# Side-chain replacements in a minibinder against a DUF7674 protein

A lone tryptophan sits on a loop in the otherwise largely helical binding site of the target, a DUF7674 domain-containing protein from Bacillales. The site also offers acidic side chains, an arginine, a histidine and several nonpolar surfaces.

Target sequence: MMNLIYKNIVQEMLKIIPQLLPFYEKELEDLWIKEGEIPPHVAFGNILNPFLMNQLQKQQLTIEDEQLLVRIFIFLENMALSNDVEIRNVVCVTVMARIGDDINVLKNALKYVGNETRRLSREVETLYGRKVNLNILQ

Starting binder, 65 residues: MSPAIKRLKMNLDDILNYLELKGEDPELAEKAREVIEAMERGDDPKELIAGAIDVFKDFEEMPKR

The predicted pose of the binder on its target:
Amino acid sequence: MMNLIYKNIVQEMLKIIPQLLPFYEKELEDLWIKEGEIPPHVAFGNILNPFLMNQLQKQQLTIEDEQLLVRIFIFLENMALSNDVEIRNVVCVTVMARIGDDINVLKNALKYVGNETRRLSREVETLYGRKVNLNILQ
Amino acid sequence: MSPAIKRLKMNLDDILNYLELKGEDPELAEKAREVIEAMERGDDPKELIAGAIDVFKDFEEMPKR
């Protein structure tokens, strides 16, 4: 997305995925954050990632679930296309690194992953030496 | 360990693994490791949360390479 700014990326996540708002509010309470915002790596890692991992492990997805995953991965692709390395790092180091921890989740994610997100996934898998993951990312 | 601390620790483990394999900021990697060890010891939750957030803020402020 051409208007993505690192400071606003968590707000953009919540706009695109309003289902996360209750989890975001709970995280603010659990982390005792009264002022300011949850840092992007924390928000994506603690809120988006568990949601994504759960959805990508399902045997069957409803049409609504699939449409939501498409929307999420389009958002991640817009982040991956950003000129801001800090935005790309959230996709690479936090989101795709976690997805790569489970090869079956990574396989299921490939249906939704855009070209730049796939490139960042290969980058982190190369760094982590996860050769089997690299084979399925070709 | 509380669910919030568990989520933070899992997320910090990801950052620490990245920092250790990149090798570009060993001081931040050590800081992350110290917070993780404090989490495993069961230190005060408020201090653990503050320390973890400091690591993430330092990570986002690392020089671009």

All structures and changes in binding described here are computational predictions, not laboratory measurements.

The binder engages the target with two helices. On helix 1, R7 pairs with the target's E27 and D30, N11 hydrogen bonds to its H41 and N46, and Y18 and L21 lie against its L127. Helix 3 runs past target W32, P39 and H41 to reach Y6. Each variant is made from the baseline, the best design so far, and compared with it.

1. N11Q is predicted to be deleterious. In helix 1, the asparagine rests on target G45 and hydrogen bonds to N46 and the backbone of H41. Glutamine keeps the N46 bond, but its backbone partner becomes G45. The amide chemistry is the same, so the extra methylene probably places the group less suitably. N11 stays.

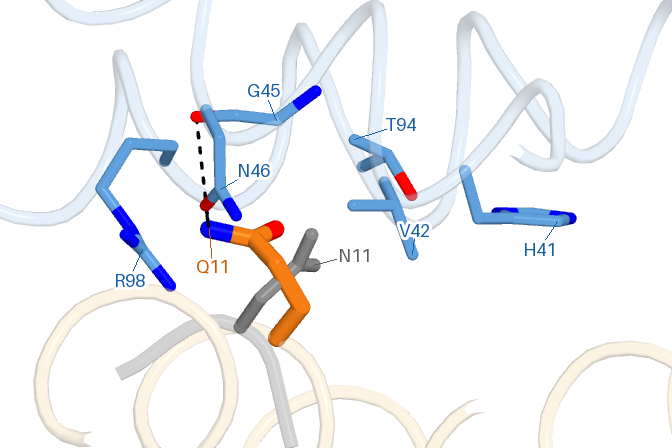
N11Q is shown near target H41, G45 and N46, with the old side chain gray, the new one orange and target residues blue. These views use one predicted model apiece and draw its polar contacts as dashes; the description keeps to bonds found in a majority of the models.

2. L8Y/L21I/K46L gives a large predicted loss. In the baseline, binder L8 touches target L31, binder L21 meets target L127 and Y128, and binder K46 lies against the loop tryptophan, W32. The variant cannot be placed reliably on the target. Crowding by the tyrosine is one possibility, but the three effects cannot be separated, and none of the replacements is kept.

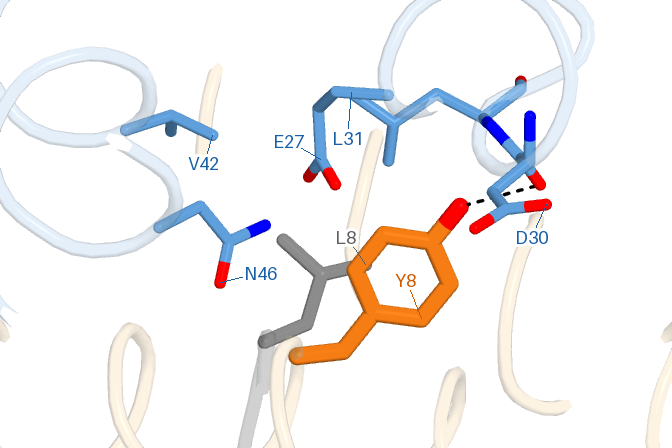
L8Y is shown with target E27, D30, L31, V42 and N46.

3. I53N ranks far lower than the baseline. This helix 3 isoleucine covers target P39, and with asparagine there is no dependable model of the complex. A proline ring offers a hydrocarbon surface and no hydrogen bond donor, so a polar amide is probably a poor partner for it.

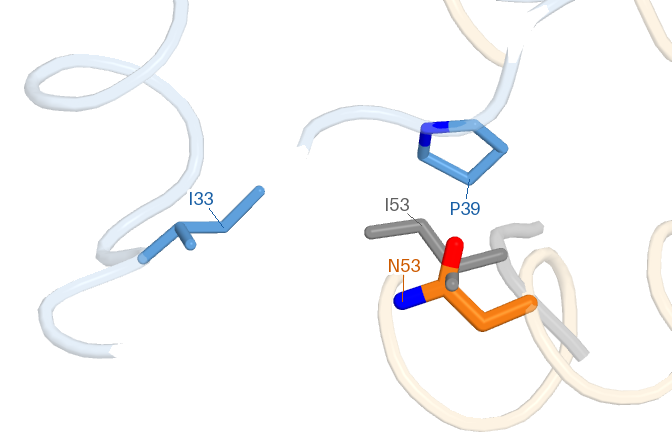
I53N is shown beside target I33 and P39.

4. L21F is predicted to be beneficial. Both side chains reach from helix 1 to target L127 and Y128, but the broader aromatic ring may cover this pair more fully. Nearby, binder Y18 gains a backbone hydrogen bond with target Y128. The replacement enters the baseline.

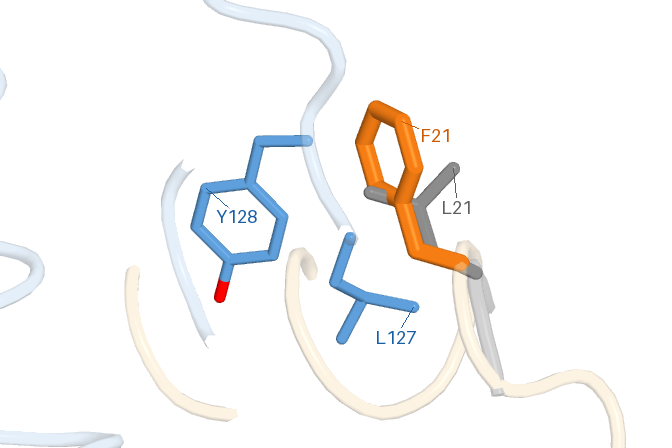
L21F is shown with target L127 and Y128.

5. R7M/L8I/Y18Q is expected to hurt greatly. Methionine cannot form the salt bridges that binder R7 makes with target E27 and D30, and glutamine lacks the ring that binder Y18 sets against target V93 and L127. Binder L8 only grazes the target in this baseline. No trustworthy complex emerges, and although the lost charge is a plausible cause, any of the three changes could contribute.

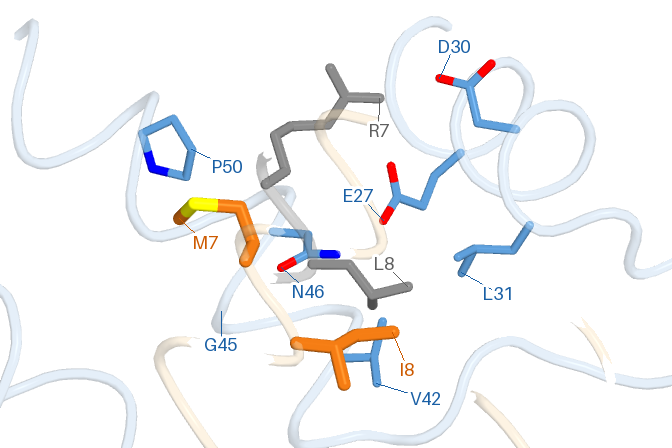
R7M and L8I are shown near target E27, D30, L31, V42 and N46.

6. R7Q brings a large predicted loss. Glutamine still touches target N46 and finds a hydrogen bond to the G45 backbone, but the salt bridges to E27 and D30 disappear. Binder N11 also loses its bond to target H41, and binder K57 leaves target P39. Together with variant 5, this suggests that the acidic patch needs a positive partner, for which a neutral amide is no substitute.

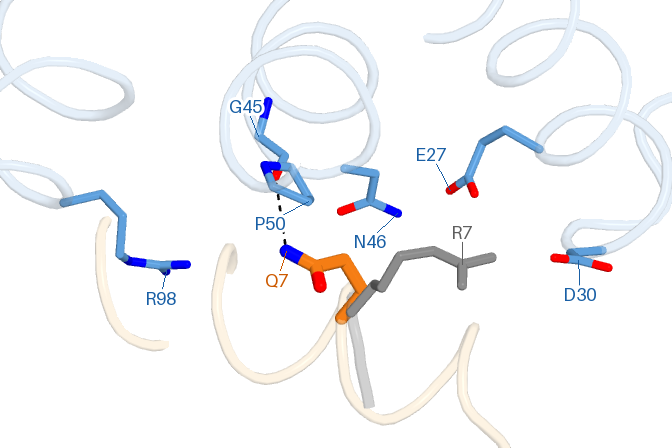
R7Q is shown with target E27, D30, G45 and N46.

7. F21Y is predicted to be neutral. Tyrosine lies on target L127 and Y128 as phenylalanine does, and its hydroxyl makes no new hydrogen bond to the target. The shared ring appears to be the useful feature. The baseline keeps F21.

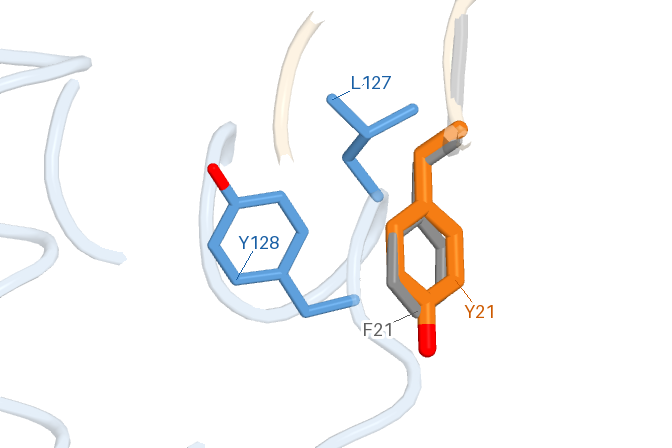
F21Y is shown beside target L127 and Y128.

8. With F59H, predicted affinity decreases. The helix 3 phenylalanine rests on target H41, whereas histidine contacts target E86 and hydrogen bonds to it. On helix 1, D14 and N17 gain bonds to target Y128, while M10 and N11 lose theirs to target R98 and H41, respectively. The new polar contacts apparently do not repay the disturbance around H41, and F59 is retained.

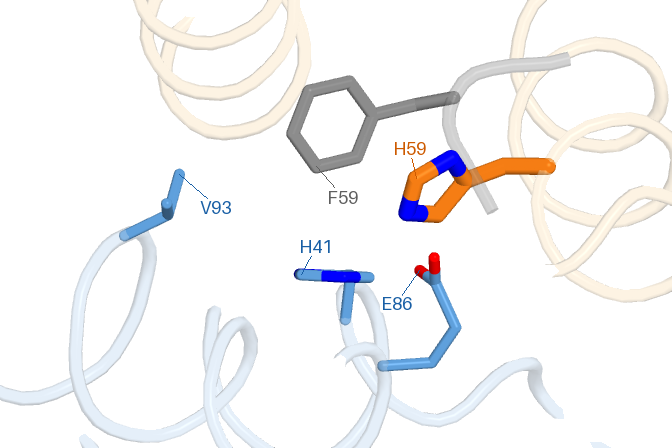
F59H is shown with target H41, E86 and V93.

9. N11M/D14H/N17D ranks far lower. Methionine lies against target H41, V42 and G45 but cannot reproduce the asparagine's hydrogen bonds. Histidine trades a salt bridge with target R98 for packing there and hydrogen bonds with D101 and Y128, while the new aspartate settles against Y128. Given variant 1, the loss of binder N11 is a reasonable suspect, though it is not isolated here.

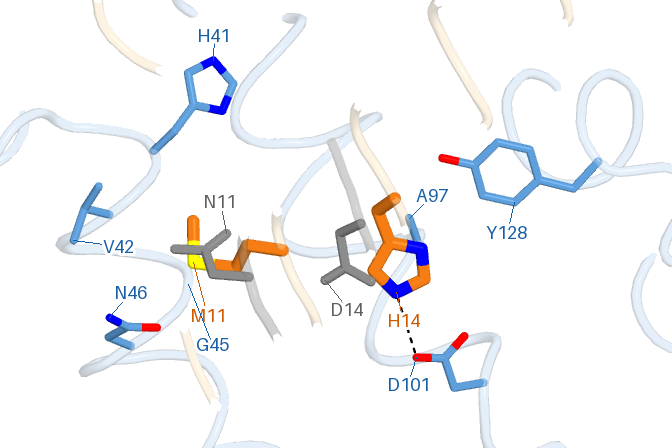
N11M and D14H are shown near target H41, G45, N46, D101 and Y128.

10. E60R is expected to hurt. The helix 3 glutamate both touches target Y6 and hydrogen bonds to it. Arginine keeps the touch and reaches target E86, but makes neither that hydrogen bond nor a salt bridge. A carboxylate is a good acceptor for a tyrosine hydroxyl, which may explain the preference for E60.

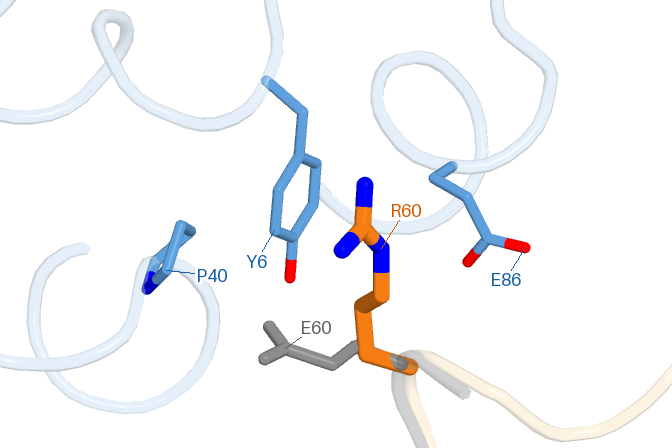
E60R is shown with target Y6, P40 and E86.

11. L8S is predicted to be strongly deleterious. The leucine makes only glancing contact with target L31, V42 and N46, yet the serine variant has no reliable binding mode. The contacts do not explain so large an effect. Leucine may instead support the binder's own helices, a job for which small, polar serine is poorly suited.

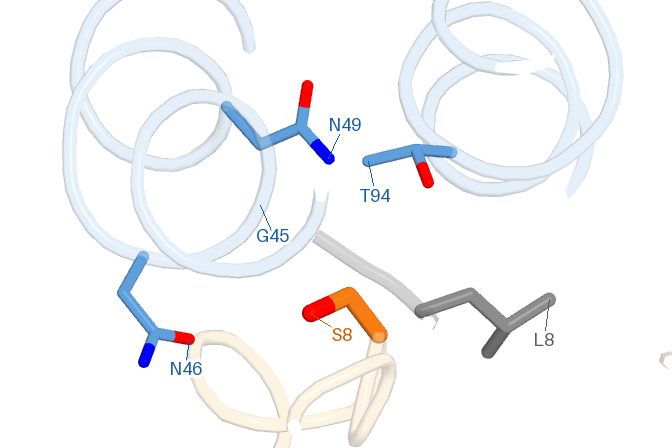
L8S is shown near target G45, N46, N49 and T94, with the old binder laid onto the new pose.

12. With D14T, predicted affinity increases. The helix 1 aspartate forms a salt bridge with target R98 but also sits near the negative charge of D101. Threonine merely brushes target V93, T94, A97, R98 and Y128. Elsewhere, binder K64 gains contact with target N89, and binder M10 loses its backbone bond with R98. Relief of repulsion may outweigh the lost salt bridge, although removing this charge was not enough amid the other changes of variant 9. T14 is carried forward.

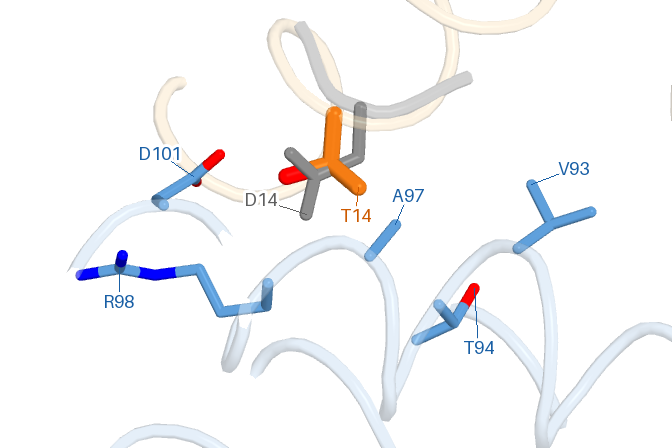
D14T is shown with target V93, T94, A97, R98 and D101.

13. I49E produces a large predicted loss. The helix 3 isoleucine sits against target L31, and with glutamate the binder's placement becomes uncertain. Burying a charge against leucine is costly, and the neighboring target D30 may add repulsion.

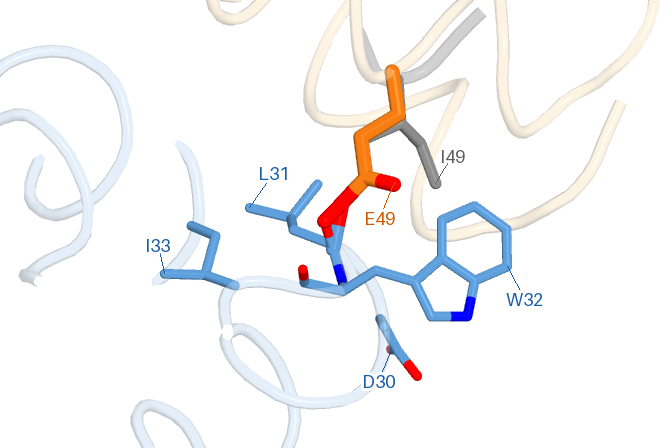
I49E is shown beside target D30, L31, W32 and I33.

14. Y18N ranks about level with the baseline. Asparagine gives up the tyrosine's contact with target L127, keeps V93 and the backbone bond with Y128, and adds a further hydrogen bond to Y128. Binder K22 meanwhile comes to rest on target L127. These exchanges seem to balance, and Y18 stays.

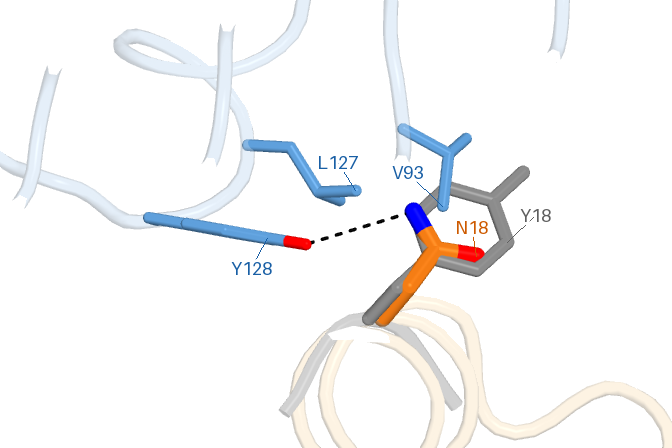
Y18N is shown with target V93, L127 and Y128.

15. N17D/P45E/P63L yields a predicted gain. On helix 3, L63 lies against target E86 and N89, where proline made no lasting contact. Binder position 17 touches target Y128 before and after, while position 45 loses a faint contact with target W32. Among the surrounding shifts, binder T14 settles on target V93, binder F59 moves from V93 to N89, and binder K64 loses a salt bridge with target E86. The added leucine packing is an attractive explanation, but no variant tests it alone. All three replacements join the baseline.

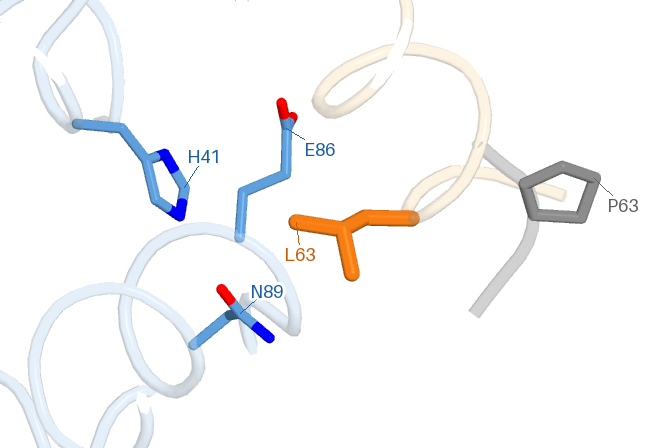
P63L is shown near target H41, E86 and N89.

16. F21Q/F56A/E60Y is expected to hurt severely. Glutamine keeps contact with target Y128 but loses L127, and alanine vacates the surface of target H41 and V42 that binder F56 covers. Tyrosine abandons the glutamate's partner, target Y6, to lie on H41 and V93 and hydrogen bond to T94. These new contacts apparently cannot compensate, though the loss cannot be divided among the replacements.

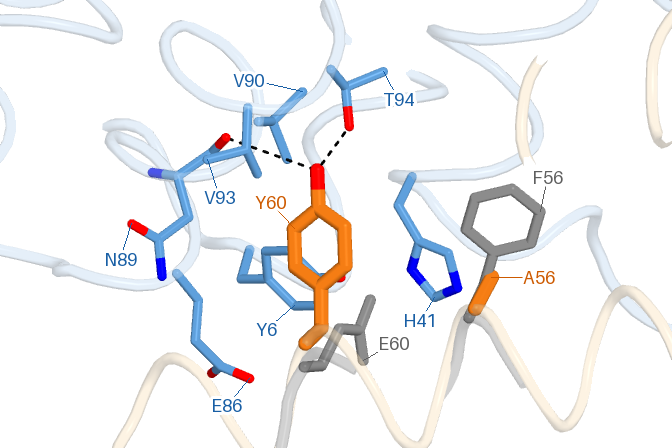
E60Y and F56A are shown near target Y6, H41, V93 and T94, with the old binder laid onto the new pose.

17. E60Y alone ranks far lower, and no credible bound arrangement is found. This replacement is thus sufficient for a large predicted loss, so variant 16 says little about F21Q or F56A individually. Both arginine and tyrosine remove the glutamate's unfavorable proximity to target E86, yet both rank below it. Its hydrogen bond to target Y6, or its smaller size, probably matters more.

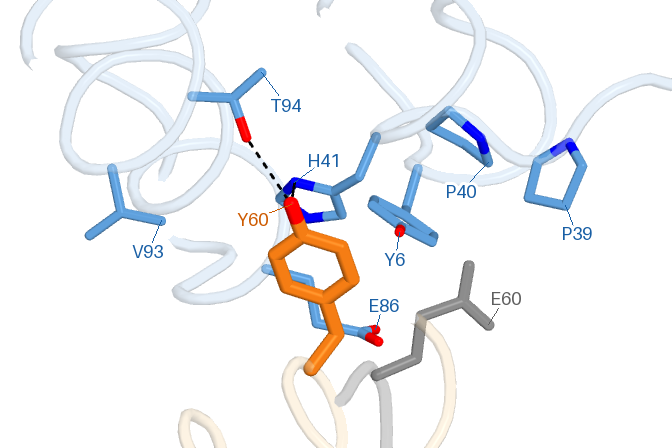
E60Y is shown with target Y6, P40, H41 and E86.

18. I53W is predicted to be deleterious. Tryptophan keeps the isoleucine's contacts with target P39 and V42 and extends to L31 and I33. On helix 1, T14 and D17 gain polar contacts with target R98, but N11 loses its bond to target H41, and M10 and D17 lose their packing. The bulky ring may push the binder out of register, so that touching more of the target gives a poorer fit. I53 is retained.

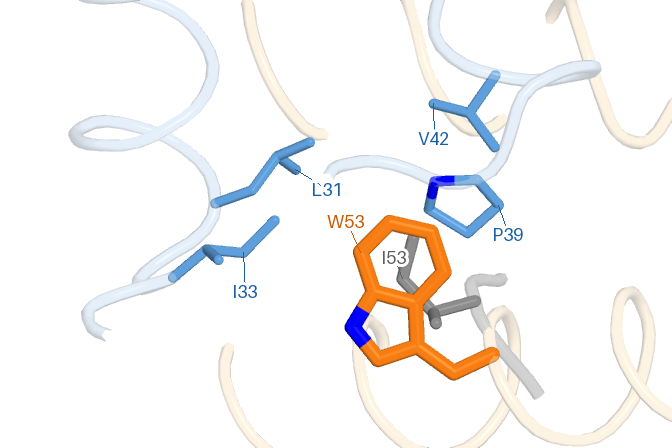
I53W is shown beside target L31, I33, P39 and V42.

19. M10D leaves predicted affinity essentially unchanged. The helix 1 methionine leans on target R98, whereas aspartate makes no persistent contact despite its complementary charge. The methionine contact therefore seems dispensable, and the baseline stands.

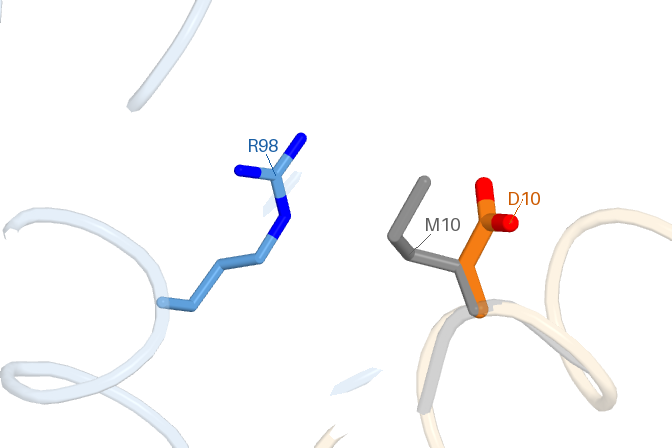
M10D is shown with target R98.

The best design is variant 15, which carries D14T/N17D/L21F/P45E/P63L relative to the start. It ranks far higher than the starting binder, and its interface is predicted with confidence.

Final sequence: MSPAIKRLKMNLDTILDYLEFKGEDPELAEKAREVIEAMERGDDEKELIAGAIDVFKDFEEMLKR

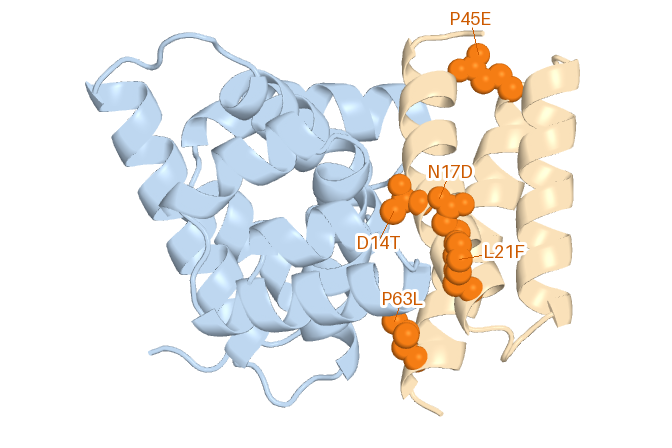
The final complex is shown with the target pale blue, the binder pale orange and the side chains that differ from the start as orange spheres.

Against this target, the predictions favor a binder with precisely placed polar groups: arginine at position 7 for target E27 and D30, asparagine at 11 for target H41 and N46, and glutamate at 60 for target Y6. Around these they favor nonpolar side chains of suitable size, namely leucine at 8, isoleucines at 49 and 53 for target L31 and P39, phenylalanine at 59 for target H41, and an aromatic ring at 21 for target L127 and Y128. Neutral threonine is preferred to aspartate at 14. Binder F56 and L63 also pack in the modelled interface, although neither is tested alone, and positions 10 and 18 each tolerate a smaller polar residue.

The predictions disfavor neutralizing binder position 7, lengthening the side chain at 11, placing polar residues at 8, 49, 53 or 59, and adding bulk at 53 or 60. New contacts are generally not expected to help when they come at the cost of the hydrogen bond from binder N11 to the backbone of target H41.